Reading a nanobody interface, one mutant at a time

The target is a nuclear transport factor 2 family protein from Bacteroidota: MVTETFAKSFADTWAAAWNAHNLDAILSHYSDNFTIETPMAAKLLAGNEGVVHGKEAVREYWQIGLQRIPDLHFEILDVLTGINSLTIYYINTATGRKSAESLFFNDTGKIHRAFVMYS

The starting binder is this nanobody: QVQLQESGGGLVQAGGSLRLSCAVSGILVDLSVMYWYRQAPGKQRELVAIITIDGSTYYADSAKGRFTISRDNTKNTVYLQMDNLKPEDTAVYYCNAKRLLKSYWGQGTQVTVSS

The predicted pose of the binder on its target:
Amino acid sequence: MVTETFAKSFADTWAAAWNAHNLDAILSHYSDNFTIETPMAAKLLAGNEGVVHGKEAVREYWQIGLQRIPDLHFEILDVLTGINSLTIYYINTATGRKSAESLFFNDTGKIHRAFVMYS
Amino acid sequence: QVQLQESGGGLVQAGGSLRLSCAVSGILVDLSVMYWYRQAPGKQRELVAIITIDGSTYYADSAKGRFTISRDNTKNTVYLQMDNLKPEDTAVYYCNAKRLLKSYWGQGTQVTVSS
Repeated sequence: MVTETFAKSFADTWAAAWNAHNLDAILSHYSDNFTIETPMAAKLLAGNEGVVHGKEAVREYWQIGLQRIPDLHFEILDVLTGINSLTIYYINTATGRKSAESLFFNDTGKIHRAFVMYS
Repeated sequence: QVQLQESGGGLVQAGGSLRLSCAVSGILVDLSVMYWYRQAPGKQRELVAIITIDGSTYYADSAKGRFTISRDNTKNTVYLQMDNLKPEDTAVYYCNAKRLLKSYWGQGTQVTVSS
């Protein structure tokens, strides 16, 4: 069960990893087989329908994102909690784009599914 | 009431060292994500270093190998050790704490590195 205190502290830590542009720190929160569904993957990866599977493929996808937005910096607007999930609502100050990112935890406390929605 | 107070800035020759301190009251530094930022005249504020709740540290490329962030939980204080300083390190340095989605800033301390 995800508590409000855990969700807020996790979101602060998650944003710090992104703000450091540190792919190892970011990926440390995720299971080896996690999937991410995001419109950005369909846009950036030829032939991709918006779903990326596994740490290796997601690392390559996120590397492209960091290369395209070298001044990427996230500021959290709010965090919402589910049973074994949370949604981080944040702004990328480099682009002005707002995002909602829903993260689902497995039994070991790692993210195994993620869904990204853009403004 | 949360307060962050930076100190330890000043004038130093290139190649020298300074240690910045950020004394914190009202929140615990080991329950917060702590940042150092800097802002040079005419430039945007930029990230320098991060120490997370679990003590992991991260650095901007400009700081790697020269700067070290640390904390002393008993004094509720965060430090930035700056070695091999260069004129381009001249800036106002700011401490920032993120705790439960809230963001707290210090007033900044001036670092000036002369050639």

We number residues sequentially along each chain, without an antibody numbering scheme. The site combines a helical face of the target, running through K8, D12, A16, N19 and A20, with strand residues I76, D78 and V79. The nanobody's CDR1 and CDR2 lie against the helix, while CDR3 reaches across to the strand.

All structures here are predicted, and each effect comes from comparing modelled interfaces, with nothing measured. Every mutant is built on the best design so far and judged against it.

We begin in CDR1 with Y35→M, which the calculation strongly disfavors. The tyrosine rests on target A16 and hydrogen-bonds to N19; with methionine, the model finds no reliable placement for the nanobody. Losing both the flat ring and its hydroxyl is a plausible cause.

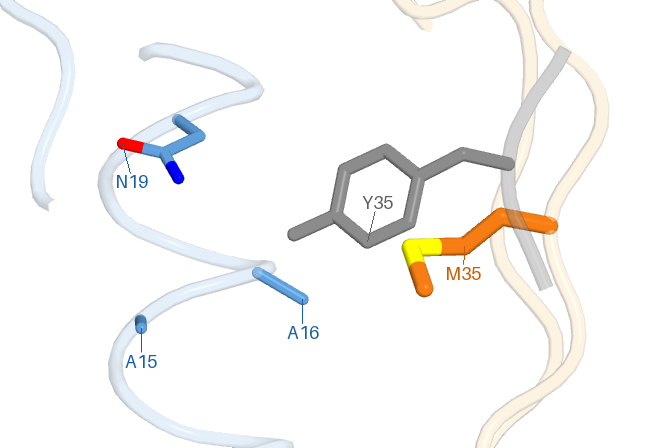
Y35→M beside target A15, A16 and N19, with the old side chain gray, the new one orange and the target's residues blue. Only one of the repeated predictions is pictured each time, with dashes for its possible hydrogen bonds; only those that persist from model to model count as bonds in the text.

In CDR3, L100→D/L101→F decreases predicted affinity. Both positions still touch target K8 and hydrogen-bond to D12 through their backbones, and F101 keeps the leucine's contacts with I76, D78 and V79. Those contacts don't explain the loss, and we cannot assign it to either mutation.

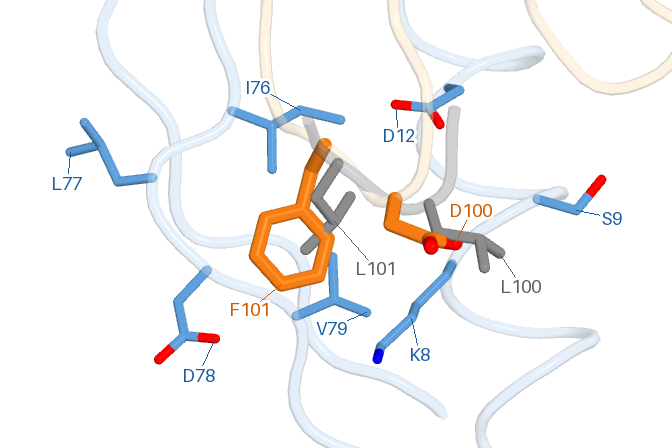
L100→D/L101→F with target K8, D12, I76, D78 and V79.

With K98→R, also in CDR3, the modelled interaction gets weaker. The lysine only grazes target D12 and E75, whereas arginine forms a salt bridge with D12. An attractive charge pair evidently need not improve the interface as a whole.

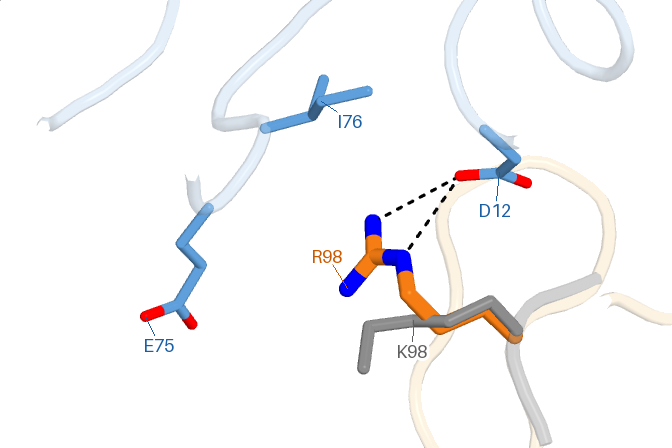
K98→R near target D12, E75 and I76.

T52→V, in CDR2, is predicted to improve binding. Valine replaces threonine's hydroxyl with a methyl, and either residue just brushes target A16. Elsewhere, binder K98 settles against D12 and L100 reaches T5, so the nonpolar group may help the nanobody seat itself. We carry V52 forward.

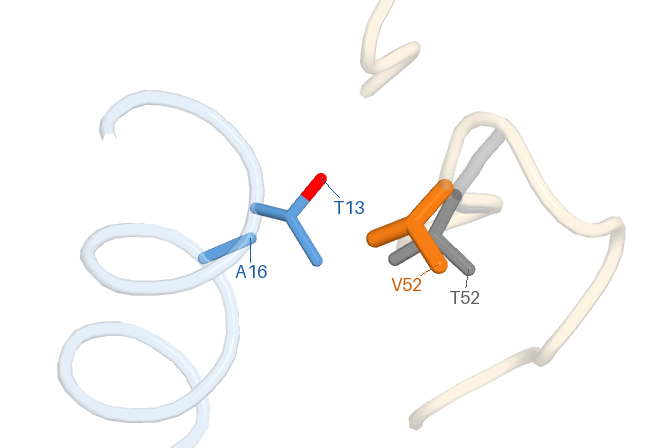
T52→V beside target T13 and A16.

Y35→L/L100→Y is far less likely to bind, by the model. It removes the tyrosine that meets target A16 and N19, and puts a bulky ring where leucine touched T5 and K8. No dependable arrangement emerges, and either mutation could be responsible.

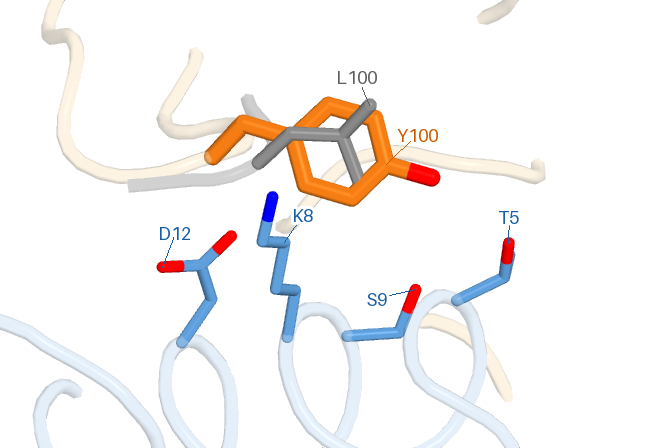
L100→Y, one of the pair, near target T5, K8, S9 and D12.

For I50→V/L101→F, predicted affinity drops sharply. Binder I50 in CDR2 covers target A16 and A20, and L101 fits between K8 and the strand. With the first shortened and the second enlarged, the complex becomes uncertain. Both mutants containing F101 have lost ground, but neither isolates it.

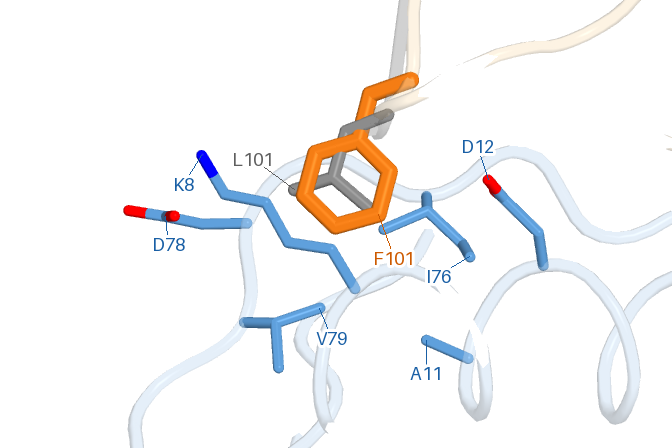
L101→F, one of the pair, among target K8, D12, I76, D78 and V79.

L28→T leaves the modelled interaction about the same. Neither residue at this CDR1 position makes lasting contact with the target, which may be why a smaller, more polar side chain matters little. We keep leucine.

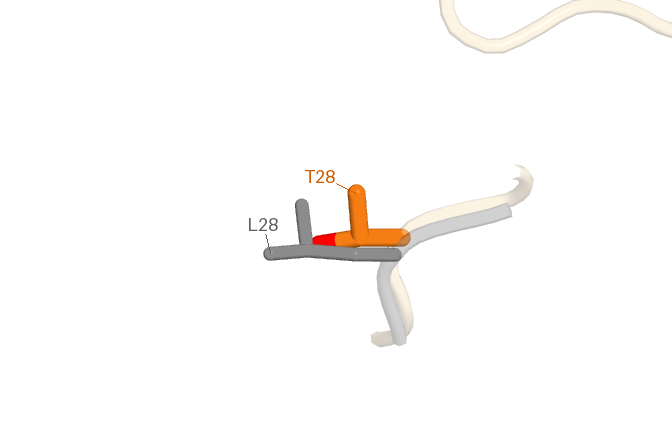
L28→T, with no target residue close enough to draw.

L101→I is predicted to impair binding severely. Leucine contacts target K8, I76, D78 and V79 while its backbone bonds to D12, yet its isomer cannot be placed with confidence. Isoleucine branches right beside the backbone, which may disturb this turn of CDR3.

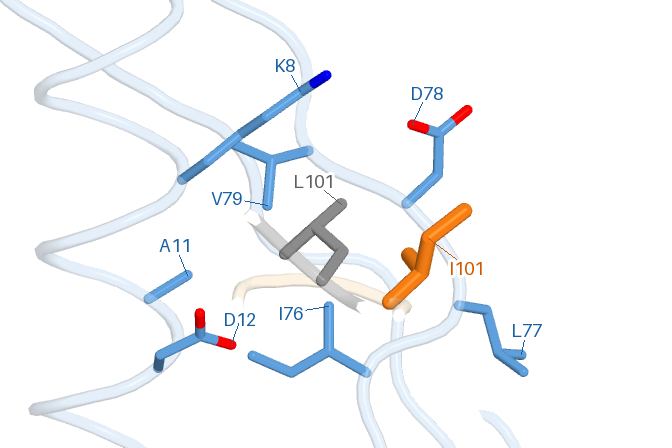
L101→I laid onto the earlier design's pose, among target K8, D12, I76, D78 and V79.

K98→R, now with V52 present, is again disfavored by the calculation. Lysine's contact with target D12 becomes a salt bridge, but framework residue Y37 loses touch with target H73. Perhaps accommodating the larger charged group shifts the nanobody.

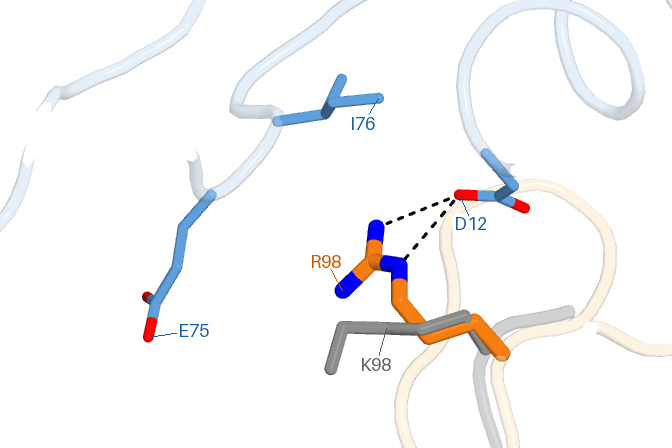
K98→R in the V52 design, near target D12, E75 and I76.

With Y35→H/Y58→W, the modelled interaction gets much weaker. Histidine offers a shorter ring toward target A16 and N19, while tryptophan enlarges the CDR2 side chain lying on A20 and A25. The model settles on no clear complex, and the two effects cannot be separated.

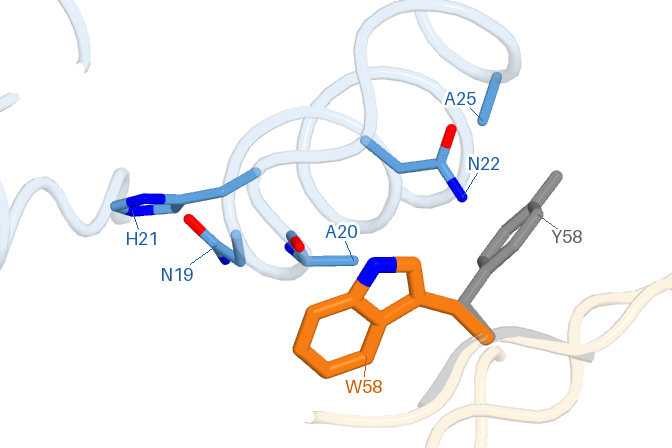
Y58→W, one of the pair, laid onto the earlier design's pose near target A20, N22 and A25.

The calculation heavily disfavors L100→I. Leucine lies against target T5 and K8 and bonds to D12 through its backbone; isoleucine leaves the binding position unresolved. Since the two are similarly hydrophobic, shape is the likelier issue, as at position 101.

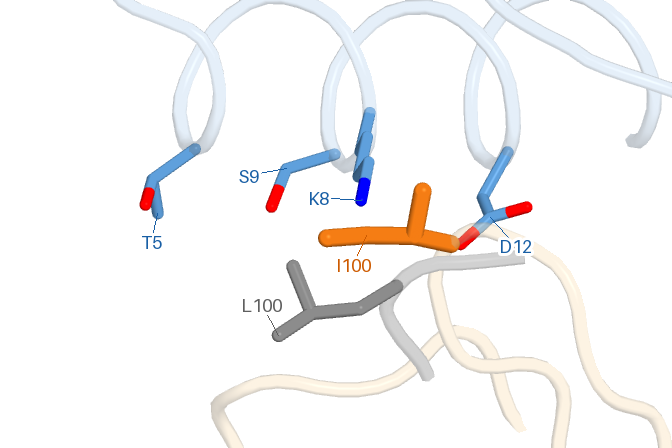
L100→I laid onto the earlier design's pose, beside target T5, K8 and D12.

R99→Y, in CDR3, increases predicted affinity. Arginine skims target S9 and D12, tyrosine skims only D12, and binder L100 loses its contact with T5. These contacts do not account for the gain. Y99 joins V52 in the best design so far.

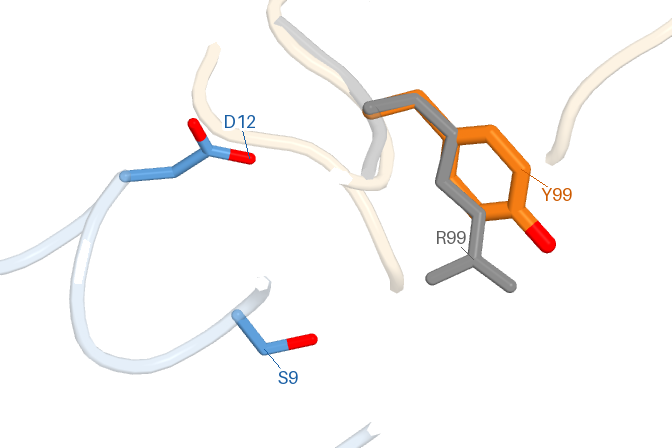
R99→Y near target S9 and D12.

Y35→E makes the nanobody much less likely to bind, by the model. Tyrosine's contacts with target A16 and N19 give way to an ill-defined complex. Glutamate can accept hydrogen bonds, but a charged group is probably a poor cover for alanine's methyl.

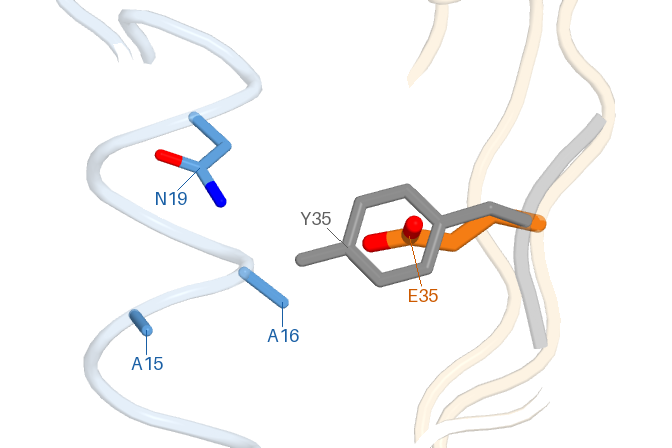
Y35→E laid onto the earlier design's pose, beside target A15, A16 and N19.

Predicted affinity is essentially unchanged by L101→E. Glutamate keeps the contacts with target K8 and V79 and the backbone bond to D12. It gives up I76 and sits near the like charge of D78, but hydrogen-bonds to the backbone of V79. In CDR2, I50 and Y58 gain contacts with N19 and N22, while V52 and I53 lose T13 and S9. The trades seem to cancel, and leucine stays.

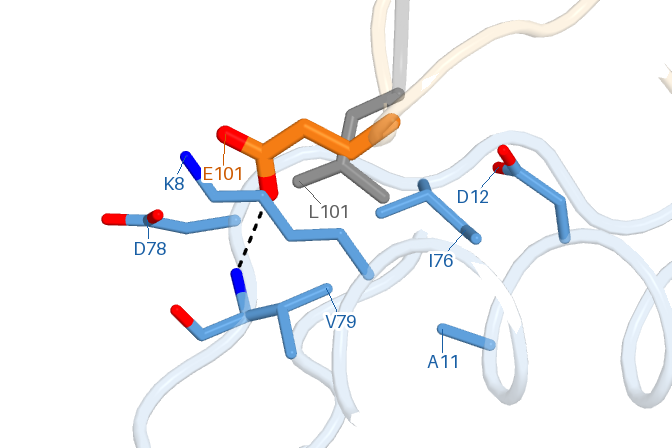
L101→E among target K8, D12, I76, D78 and V79.

Y35→L, this time alone, is predicted to impair binding greatly. Leucine holds no lasting contact where tyrosine met target A16 and N19. Although binder V33 gains T13, I50 and Y58 both lose A20, and K98 loses a salt bridge to E75 present in the best design so far. Tyrosine thus appears to position the wider interface.

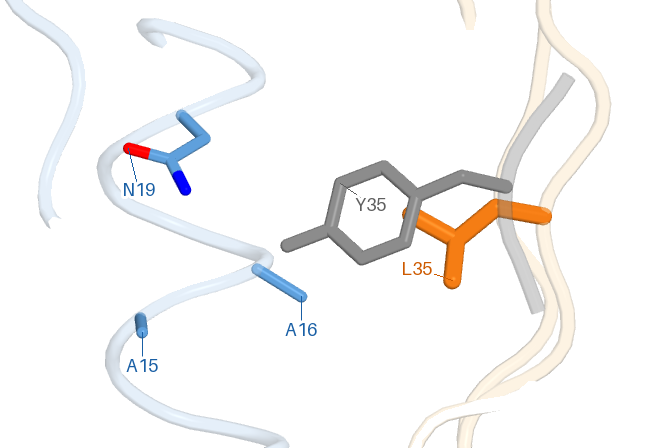
Y35→L beside target A15, A16 and N19.

The modelled interaction weakens with V52→T/L101→M. Methionine preserves leucine's contacts, but threonine only brushes target A16, where valine now rests on T13. Binder I53 also loses S9, while Y58 gains N22. Undoing the earlier gain at 52 could explain the result, though methionine may contribute.

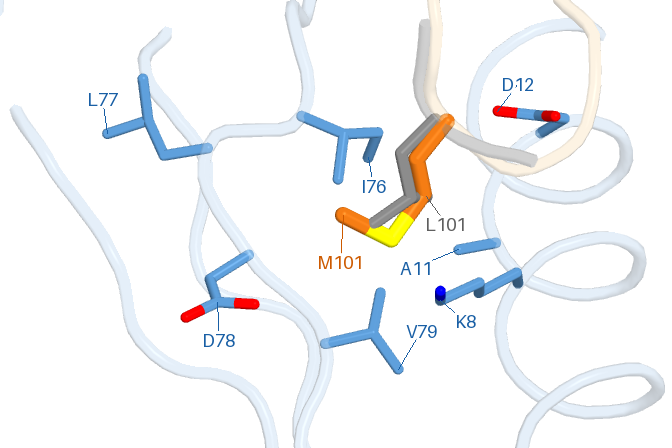
L101→M, one of the pair, among target K8, D12, I76, D78 and V79.

L100→N brings a large decrease in predicted affinity. Leucine's contact with target K8 and its backbone bond to D12 fade to glancing touches. Polarity alone is a doubtful explanation, since aspartate kept both in an earlier double mutant; leucine's particular fit may help hold the loop.

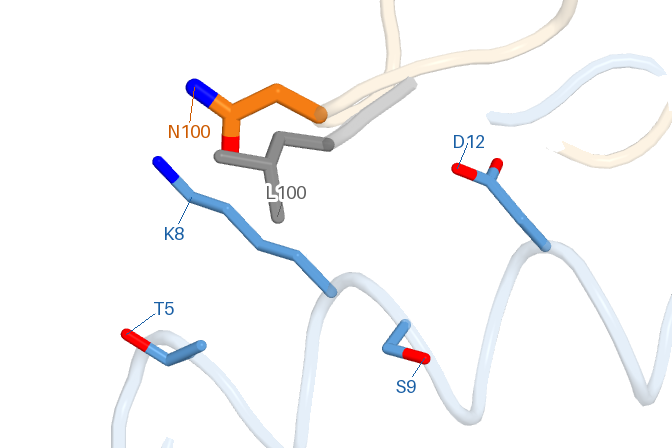
L100→N near target T5, K8, S9 and D12.

L28→T/I53→P is favored by the calculation. Position 28 remains clear of the target. In CDR2, isoleucine's contact with target S9 gives way to proline's light touch on T13, and binder L100 regains T5. Proline may stiffen the loop helpfully, and L28→T alone was neutral earlier, but proline is never tested by itself. We keep both.

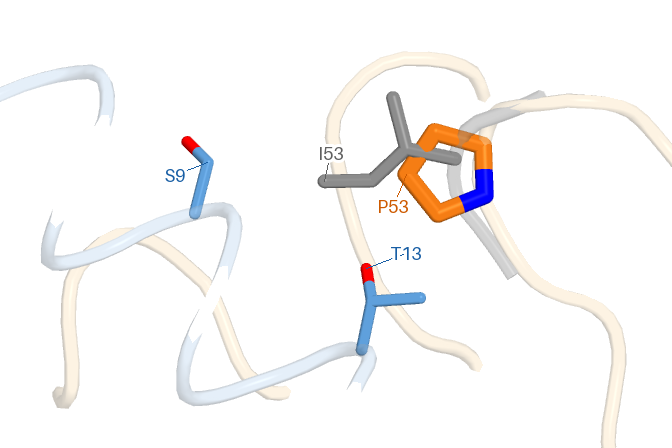
I53→P, one of the pair, near target S9 and T13.

The best design overall carries L28→T/T52→V/I53→P/R99→Y. Its interface is modelled with confidence, and its predicted binding is far better than at the start.

Its sequence is: QVQLQESGGGLVQAGGSLRLSCAVSGITVDLSVMYWYRQAPGKQRELVAIIVPDGSTYYADSAKGRFTISRDNTKNTVYLQMDNLKPEDTAVYYCNAKYLLKSYWGQGTQVTVSS

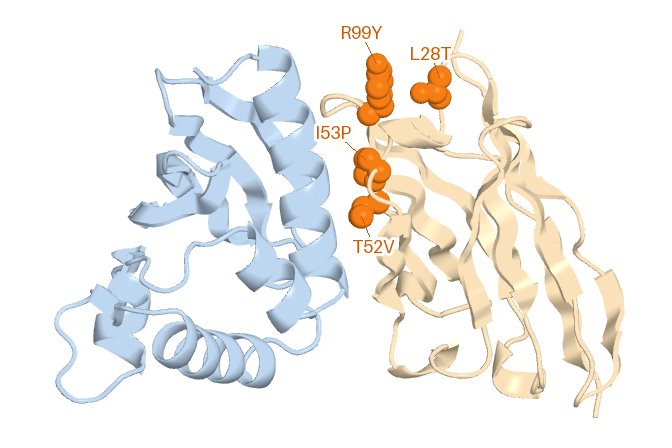
The final complex, with the target pale blue, the binder pale orange and the side chains that differ from the start as orange spheres.

So what does this target want? Along its helices, the predictions favor binder Y35, with a ring against A16 and a hydrogen bond to N19. Around it, nonpolar and aromatic side chains cover the surface: V33 meets D12, V52 meets T13, I50 spans A16 and A20, and Y58 spans A20 and A25. In CDR3, they favor lysine at 98, touching D12 and pairing with E75, and leucines at 100 and 101, whose backbones both bond to D12. L100 lies against T5 and K8, and L101 reaches the strand, where glutamate is also tolerated.

The predictions argue against methionine, leucine or glutamate at 35, arginine at 98, isoleucine at 100 or 101, and asparagine at 100. They favor keeping these central residues and adjusting the lightly engaged margins, with valine at 52, tyrosine at 99, and proline at 53 alongside threonine at 28.